A tryptophan, carried on a strand of the major tail protein, is the most distinctive residue of the site considered here. Around it lie neighbouring strands, loops and short helical stretches, and a 78-residue minibinder was varied against this target. Every structure and every effect described below comes from computation rather than measurement.

Target sequence: MANPGPKMLNTANRRLDWVPTIANMKSPTAAELNAGVNLTCRVTVANYQFGITGTNIVTDPSPCDSIEAGAPGMDTLEAGFDMFRFKTTAQDIPWTTFTGKDIPGFLVERIGQVADGEDPADIPYAAADEVAIMDVLTLSPRTLSPATAGYEKFNQSFAPQAFEPRAIVAGP

Starting binder: SLRDWLVERFGDKGEAAFPLLLGLIFQLRKHPKIPEHYFRMAVEFIAEHAGLSEEETKEALEVMMRIYREIKEEAARQ

Computed backbone of the complex, before any changes:
């Protein structure tokens, strides 16, 4: 294949959810994922952090080695987002969901996997979807000082507990 | 049992809600410090997903909040 085909755009291409319960992170059910809080249109792209950000390389060369060979070590995980505040309590879902530290839950991200022209935020999770799932504990929400005129926001960051980067959704 | 009560009370909607509500119970047992308002919100989201009406959700909440209080009391005695 000389031309690998069109690249995937990263604009309007992700769904992000906070999910209260997942029995098996390697094979979540669509029902589990669709019963969560859809954060996709409630976060800004600025400071969007989700997944592995680095991996240590472990080295222990011997006197006989002519080069320093490495092995993969521990992964560094990050999860954190700037979330919008909304005018009414009923609309202000991020603020009423993330009320303090040490609340357990799951962050779920799907990249693409919707038809052309569909908004990923509007398409429910379905069997065979590939998702990334992070088991997390909340950190304290932090109100952001405005840098310029814009929408009110707070930062919600998370302490990662486990990560399944390529889970396949089971039905239903 | 919770499953039998849900199915008898809400039919197919109760059967759909049961595994999610059971998963939430297990999450609470694993993390007894889950705040009450968060647990209520999670039950409401599960109920909405399963198609329960507002009145049906109130009924499910009564049962689930009884379970919440029992588990919190169990955890506090350890």
């Amino acid at each position: 294949m000389a031309n690998p085909g069109p690249k995937m755009l990263n604009t309007a291409n992700r769904r992000l959810d906070w999910v209260p319960t997942i029995a098996n992170m390697k094979s979540p059910t669509a029902a589990e994922l669709n019963a969560g809080v859809n954060l996709t249109c409630r976060v800004t792209v600025a400071n969007y952090q989700f997944g592995i950000t680095g991996t240590n390389i472990v080295t222990d060369p011997s006197p006989c080695d002519s080069i320093e060979a490495g092995a993969p070590g521990m992964d560094t995980l990050e999860a954190g987002f700037d979330m919008f505040r909304f005018k009414t309590t009923a609309q202000d879902i991020p603020w009423t969901t993330f009320t303090g530290k040490d609340i357990p839950g799951f962050l779920v991200e799907r990249i693409g996997q919707v038809a052309d022209g569909e908004d990923p935020a509007d398409i429910p999770y379905a069997a065979a979807d590939e998702v990334a799932i992070m088991d997390v504990l909340t950190l304290s929400p932090r109100t952001l000082s405005p840098a310029t005129a814009g929408y009110e926001k707070f930062n919600q960051s998370f302490a990662p507990q486990a990560f399944e980067p390529r889970a396949i959704v089971a039905g239903p | 049992s919770l499953r039998d009560w849900l199915v008898e009370r809400f039919g197919d909607k109760g059967e759909a809600a049961f595994p999610l509500l059971l998963g939430l119970i297990f999450q609470l047992r694993k993390h007894p410090k889950i705040p009450e308002h968060y647990f209520r919100m999670a039950v409401e989201f599960i109920a909405e997903h399963a198609g329960l009406s507002e009145e049906e959700t109130k009924e499910a909440l009564e049962v689930m909040m009884r379970i919440y209080r029992e588990i919190k009391e169990e955890a506090a005695r350890q």

The starting design could not be placed on the target with confidence. It served as the first baseline, meaning the best design so far, from which each variant was made and against which it was compared.

Where Leu24→His was made, the binder's predicted affinity slipped. The change put a polar ring in place of an aliphatic side chain in the binder's second helix. Neither version docked convincingly, so there were no dependable contacts to explain the loss.

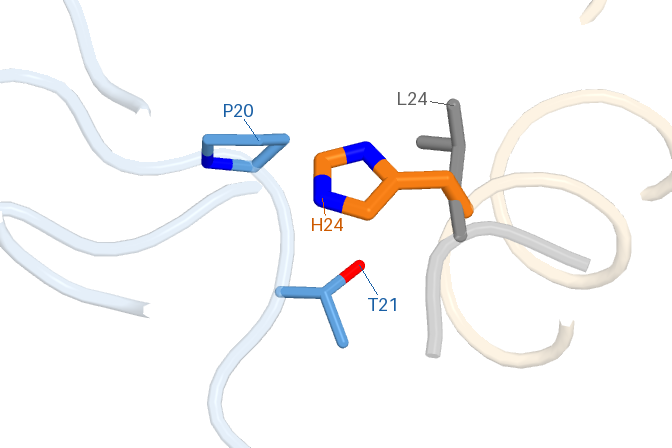
Binder Leu24→His near target Pro20 and Thr21, with the old side chain in gray, the new one in orange and target residues in blue. Each close-up shows one of several predicted models, with close polar atoms joined by dashes; a bond that most other predictions lack is treated as absent in the text.

A variant combining Leu20→Lys, Ile34→Lys and Pro35→Lys was set against the baseline, and its modelled binding was inferior. Positive charges had replaced nonpolar residues in the second helix and the loop after it. The binder's placement remained uncertain, and the effect could not be traced to any one lysine.

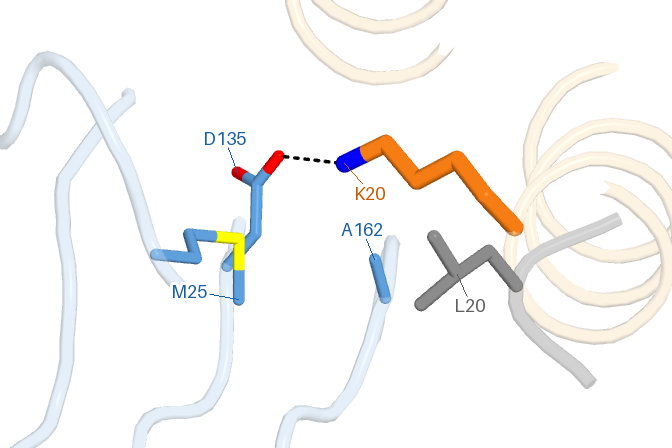
Binder Leu20→Lys with target Met25, Asp135 and Ala162, the old binder laid onto the new pose.

Ile46→Phe, in the third helix, was predicted to weaken binding. An aromatic ring is bulkier than isoleucine and may have fitted poorly, but with no reliable pose before or after, that remained a guess.

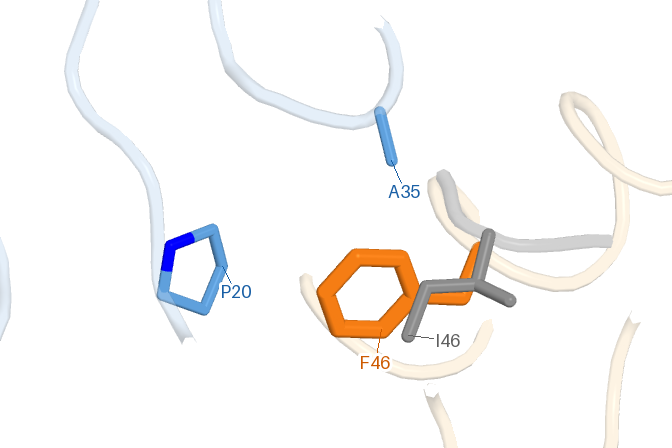
Binder Ile46→Phe beside target Pro20 and Ala35.

With His49→Tyr, the computed association with the target seemed to improve. The binder now had a credible pose, in which Tyr49, on its third helix, lay against Ala31, Asn34 and Ala35 of a target helix. Alanines leave a shallow, nonpolar surface, which tyrosine's broader ring could plausibly cover better than histidine's. This variant became the baseline.

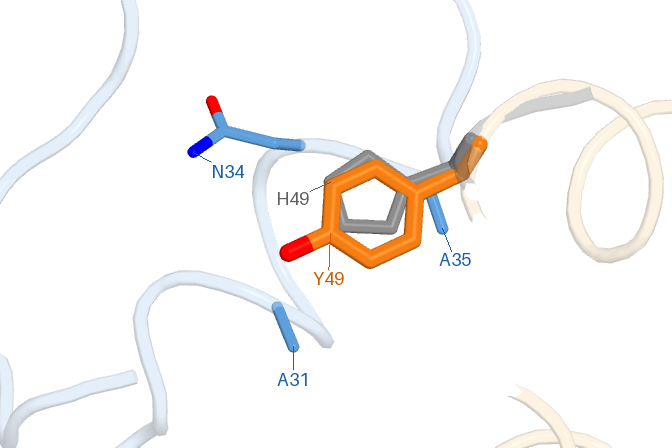
Binder His49→Tyr with target Ala31, Asn34 and Ala35.

For Ile46→Thr, the predicted change in binding was a decrease. The binder's Ile46 had only grazed target Ala35, yet with threonine the pose became uncertain again. So slight a contact hardly explained that. Since both a larger and a smaller, more polar replacement had fared worse, isoleucine may have mattered for the binder's own packing.

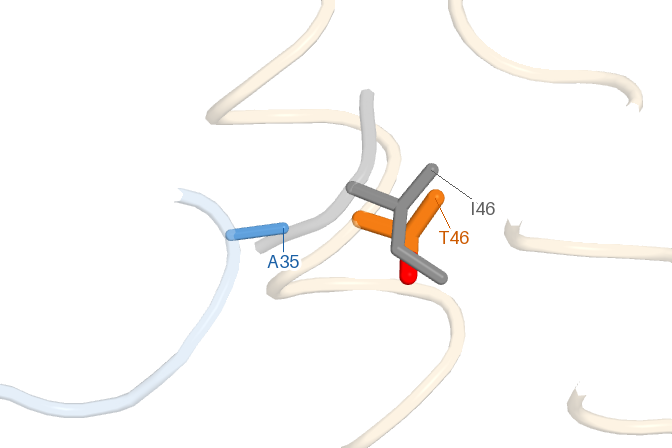
Binder Ile46→Thr next to target Ala35.

Where Phe45→Pro was made, predicted affinity fell steeply. The binder's Phe45 had rested on Val37 in a target loop, and the proline variant had no trustworthy pose. Proline lacks both the reach of phenylalanine and the backbone NH that a helix needs, so it probably gave up the contact and distorted the third helix too.

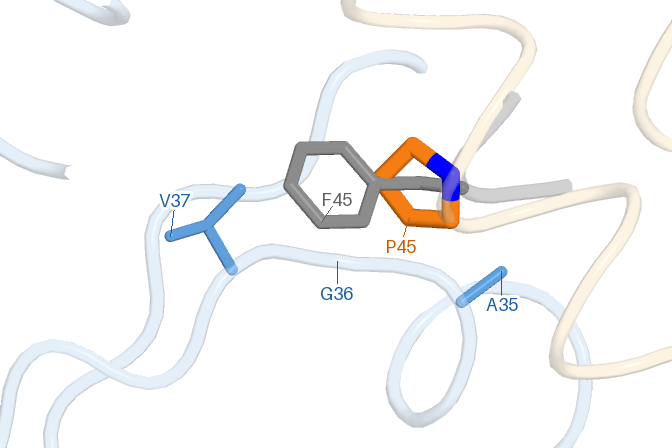
Binder Phe45→Pro with target Ala35, Gly36 and Val37.

The Phe45→Leu variant was compared with the same baseline, and its modelled binding was far superior. Leucine packed against target Val37 just as phenylalanine had, so the identity of the partner did not explain the gain. A smaller, more adaptable hydrophobic side chain may have let the helix settle more comfortably against this loop. Leu45 was carried forward alongside Tyr49.

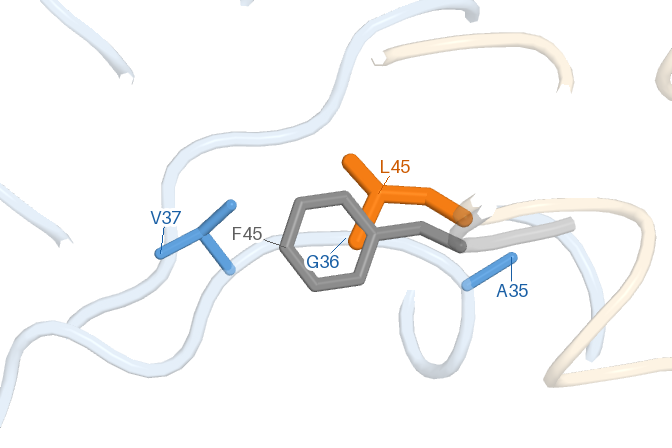
Binder Phe45→Leu with target Ala35, Gly36 and Val37.

Gln27→Trp was predicted to weaken binding greatly. From the binder's second helix, Gln27 had made a hydrogen bond to the backbone of target Pro20. With tryptophan, the binder could no longer be placed reliably. A large, rigid indole would be unlikely to reproduce the geometry of a slender amide reaching in to the main chain.

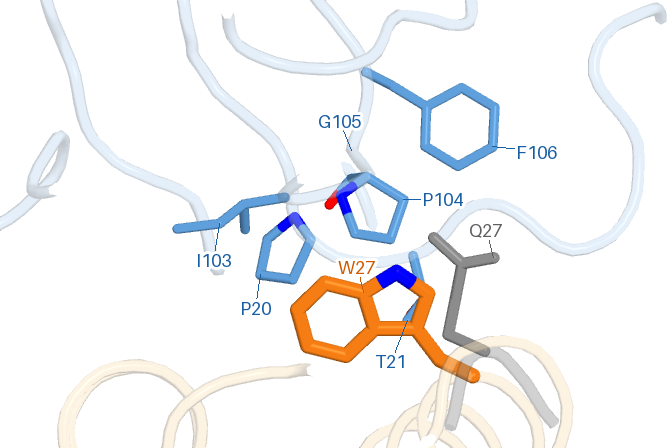
Binder Gln27→Trp among target Pro20, Thr21 and Ile103 to Phe106.

With Leu22→Ala, the computed association seemed to hold about level. Neither side chain made a lasting contact with the target from this position in the second helix, consistent with the indifference to size. The baseline kept its leucine.

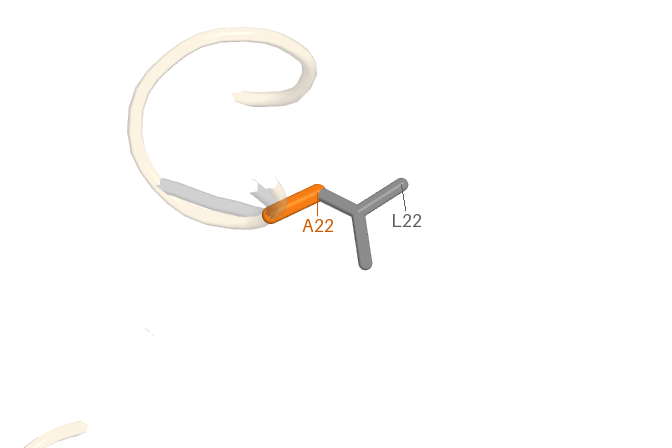
Binder Leu22→Ala, with no target residue close enough to be drawn.

For Gln27→Glu, the prediction was a decrease in binding. Glutamate lay against target Thr21 and Phe106, but the hydrogen bond to the Pro20 backbone was gone. The two side chains have nearly the same shape, which made the comparison instructive: the only backbone partner that proline offers is its carbonyl, and an amide can donate to that whereas a carboxylate cannot. Loss of that bond would fit both replacements at this position.

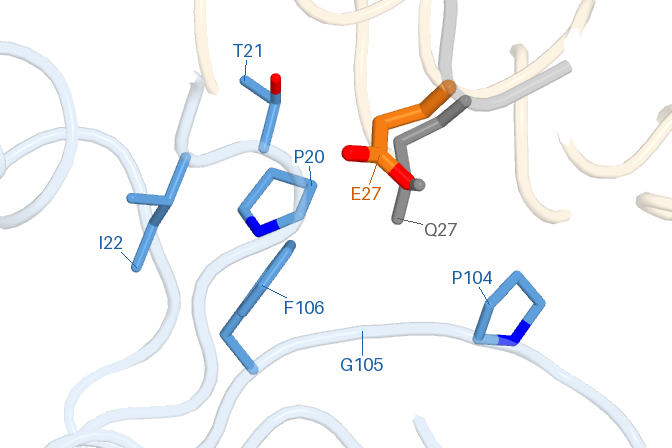
Binder Gln27→Glu with target Pro20, Thr21 and Phe106 among the surrounding residues.

Where Asp12→Lys, Leu22→Ala and His31→Tyr were made together, predicted affinity climbed. Binder positions 12 and 22 had no persistent contact with the target before or after. In the binder's loop, His31 had packed on target Pro104, and Tyr31 kept that contact while also reaching Leu137. Wider coverage of this hydrophobic patch was a plausible explanation, particularly as Leu22→Ala alone had made little difference, but the tyrosine was never separated from the charge reversal at position 12. All three changes entered the baseline.

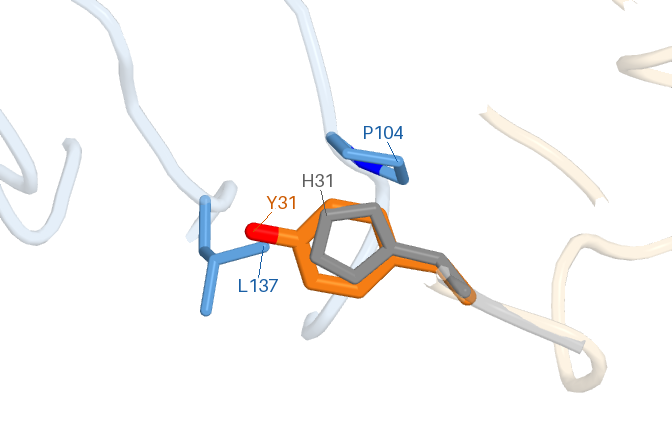
Binder His31→Tyr with target Pro104 and Leu137.

A variant carrying Lys30→Met, Tyr38→Asn and Tyr49→Gln was set against this new baseline, and its modelled binding was far inferior. The binder's Lys30 had merely brushed target Asp135. Its Tyr38, however, had hydrogen-bonded to target Trp18 and packed against both Trp18 and Ile103, while Tyr49 had covered the helix around target Ala35. No dependable pose survived. Exchanging both rings for smaller amides seemed the likely cause, although the individual shares were unknown.

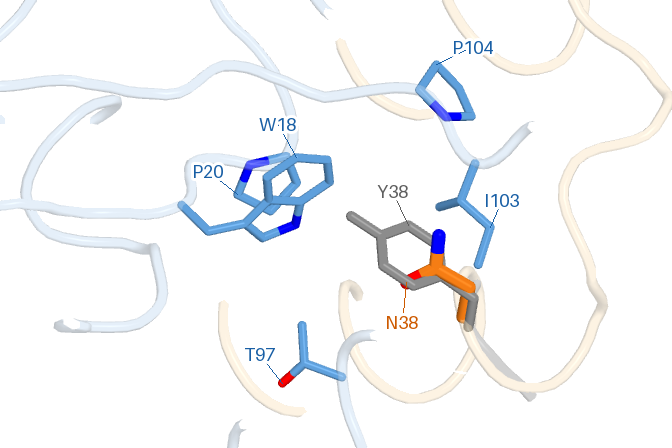
Binder Tyr38→Asn with target Trp18, Pro20, Thr97, Ile103 and Pro104, the variant laid onto the earlier design's pose.

His37→Tyr together with Leu45→Ile was predicted to weaken binding severely. The binder's His37 had packed against target Thr99 and hydrogen-bonded to it, and Leu45 in this baseline lay on target Gly36 and Val37. The variant's placement was uncertain. Isoleucine branches nearer the backbone than leucine and may have met the loop awkwardly, but the larger ring at position 37 could equally have been responsible.

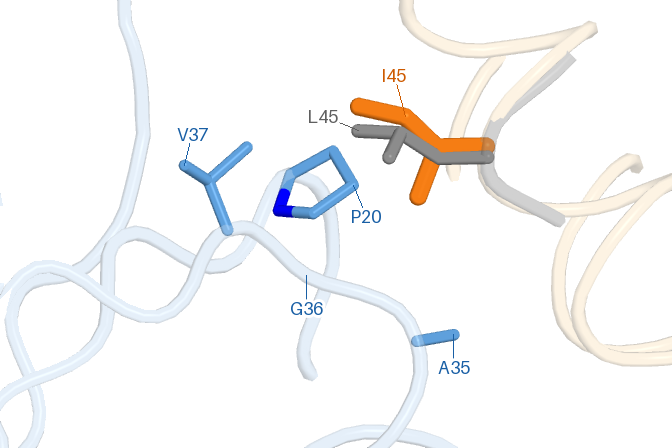
Binder Leu45→Ile with target Pro20, Ala35, Gly36 and Val37.

With Leu45→Arg, the computed association seemed to deteriorate sharply. Arginine found a hydrogen bond to the backbone of target Gly36, but leucine's packing on Gly36 and Val37 was lost. A polar bond from a long, charged side chain was apparently poor compensation for a close hydrophobic fit.

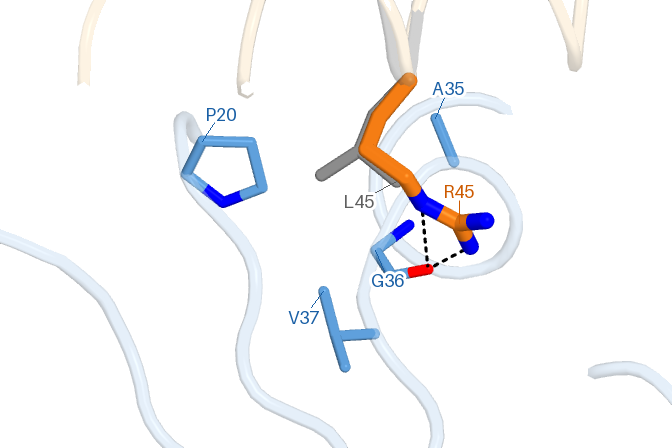
Binder Leu45→Arg beside target Ala35, Gly36 and Val37.

For Leu45→Gln, the predicted change was a large decrease in binding. Glutamine made only glancing contact with target Ala35 and Val37. The effects also spread, as binder Gln27 lost its hydrogen bond to target Pro20 and binder Ala42 no longer packed on that proline. This suggested that leucine helped to seat the binder as a whole, and that a polar side chain of similar size could not do the same.

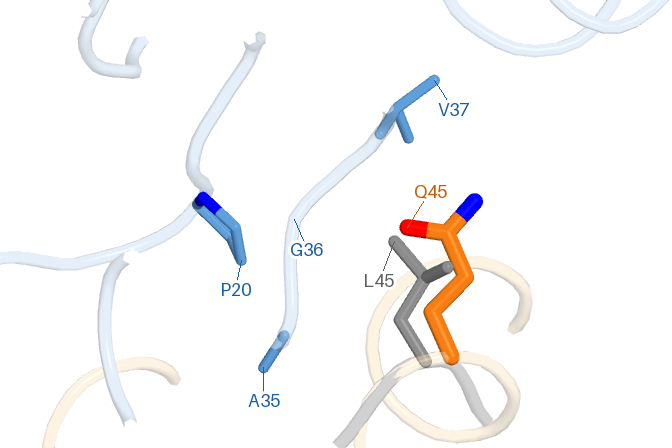
Binder Leu45→Gln with target Pro20, Ala35, Gly36 and Val37.

Where His37→Thr and Met41→Tyr were made together, predicted affinity rose. Thr37 had no lasting target contact, so the binder gave up histidine's hydrogen bond and packing at target Thr99. Met41 had rested on target Thr97, whereas Tyr41 lay across Thr96 and Thr97 and hydrogen-bonded to the latter. Tyrosine suits threonines, offering a ring for their methyl groups and a hydroxyl for polar partners.

Packing was also lost elsewhere, between binder Leu20 and target Ala31, binder Tyr38 and target Trp18, and binder Ala42 and target Pro20. The new tyrosine contacts may have outweighed these losses, though neither change was tried alone. Both were carried forward.

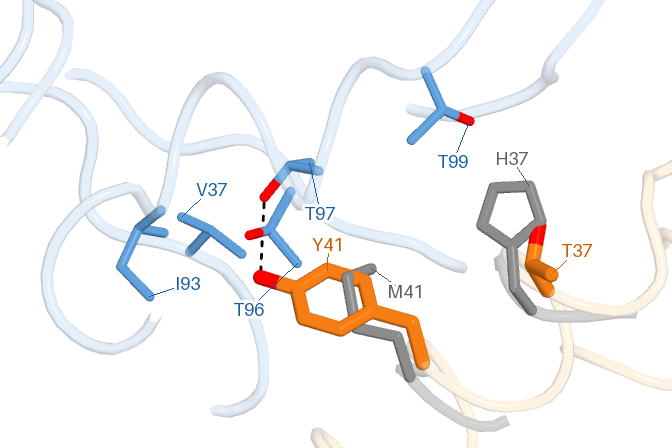
Binder Met41→Tyr and His37→Thr with target Val37, Ile93, Thr96, Thr97 and Thr99.

The Ile34→Arg variant was compared with that baseline, and its modelled binding was far inferior. From the binder's loop, Ile34 had packed on target Pro104, the residue also contacted by binder Tyr31. With arginine there was no convincing pose. A charged group probably suited this nonpolar contact poorly, a reading compatible with the earlier variant that had lysine here among other changes.

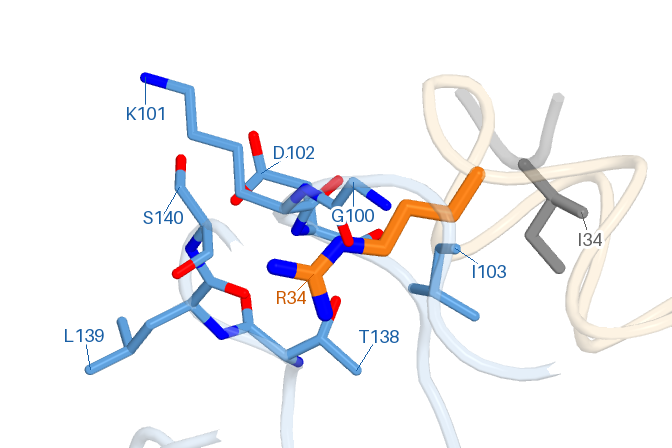
Binder Ile34→Arg near target Gly100 to Ile103 and Thr138 to Ser140, the variant laid onto the earlier design's pose.

The best design overall was therefore the one produced by His37→Thr and Met41→Tyr, which also retained Asp12→Lys, Leu22→Ala, His31→Tyr, Phe45→Leu and His49→Tyr. It was predicted to bind far better than the start, and its interface was modelled with confidence.

Final binder: SLRDWLVERFGKKGEAAFPLLAGLIFQLRKYPKIPETYFRYAVELIAEYAGLSEEETKEALEVMMRIYREIKEEAARQ

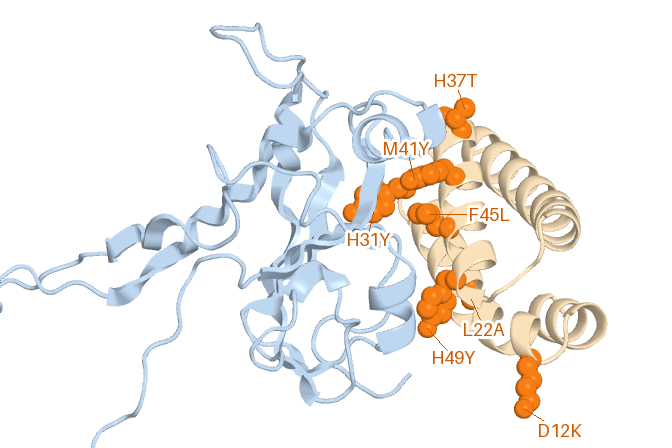
The whole final complex, with the target in pale blue, the binder in pale orange and side chains that differ from the start as orange spheres.

The predictions favored a binder that laid rings and aliphatic side chains over this target's nonpolar patches, with well-placed hydrogen bonds among them. Along the binder's third helix, that meant Tyr38 bonding to target Trp18 and packing on Ile103, Tyr41 on target Thr96 and Thr97, Leu45 on target Val37, and Tyr49 over target Ala31, Asn34 and Ala35. In the binder's loop, Tyr31 and Ile34 shared target Pro104, with the tyrosine extending to Leu137. In its second helix, Gln27 supplied an amide for the target's Pro20 backbone, while Gly23 bonded through its own backbone to target Thr21 and Leu20 packed on target Glu32. Single changes supported Gln27, Ile34, Leu45 and Tyr49 directly, whereas the case for the others rested on combined changes or modelled contacts.

The same predictions argued against proline or polar side chains at binder position 45, where leucine also far outdid phenylalanine. They disfavored a carboxylate or bulky ring at 27, a positive charge at 34, phenylalanine or threonine in place of Ile46, and, less certainly, small amides in place of the tyrosines at 38 and 49.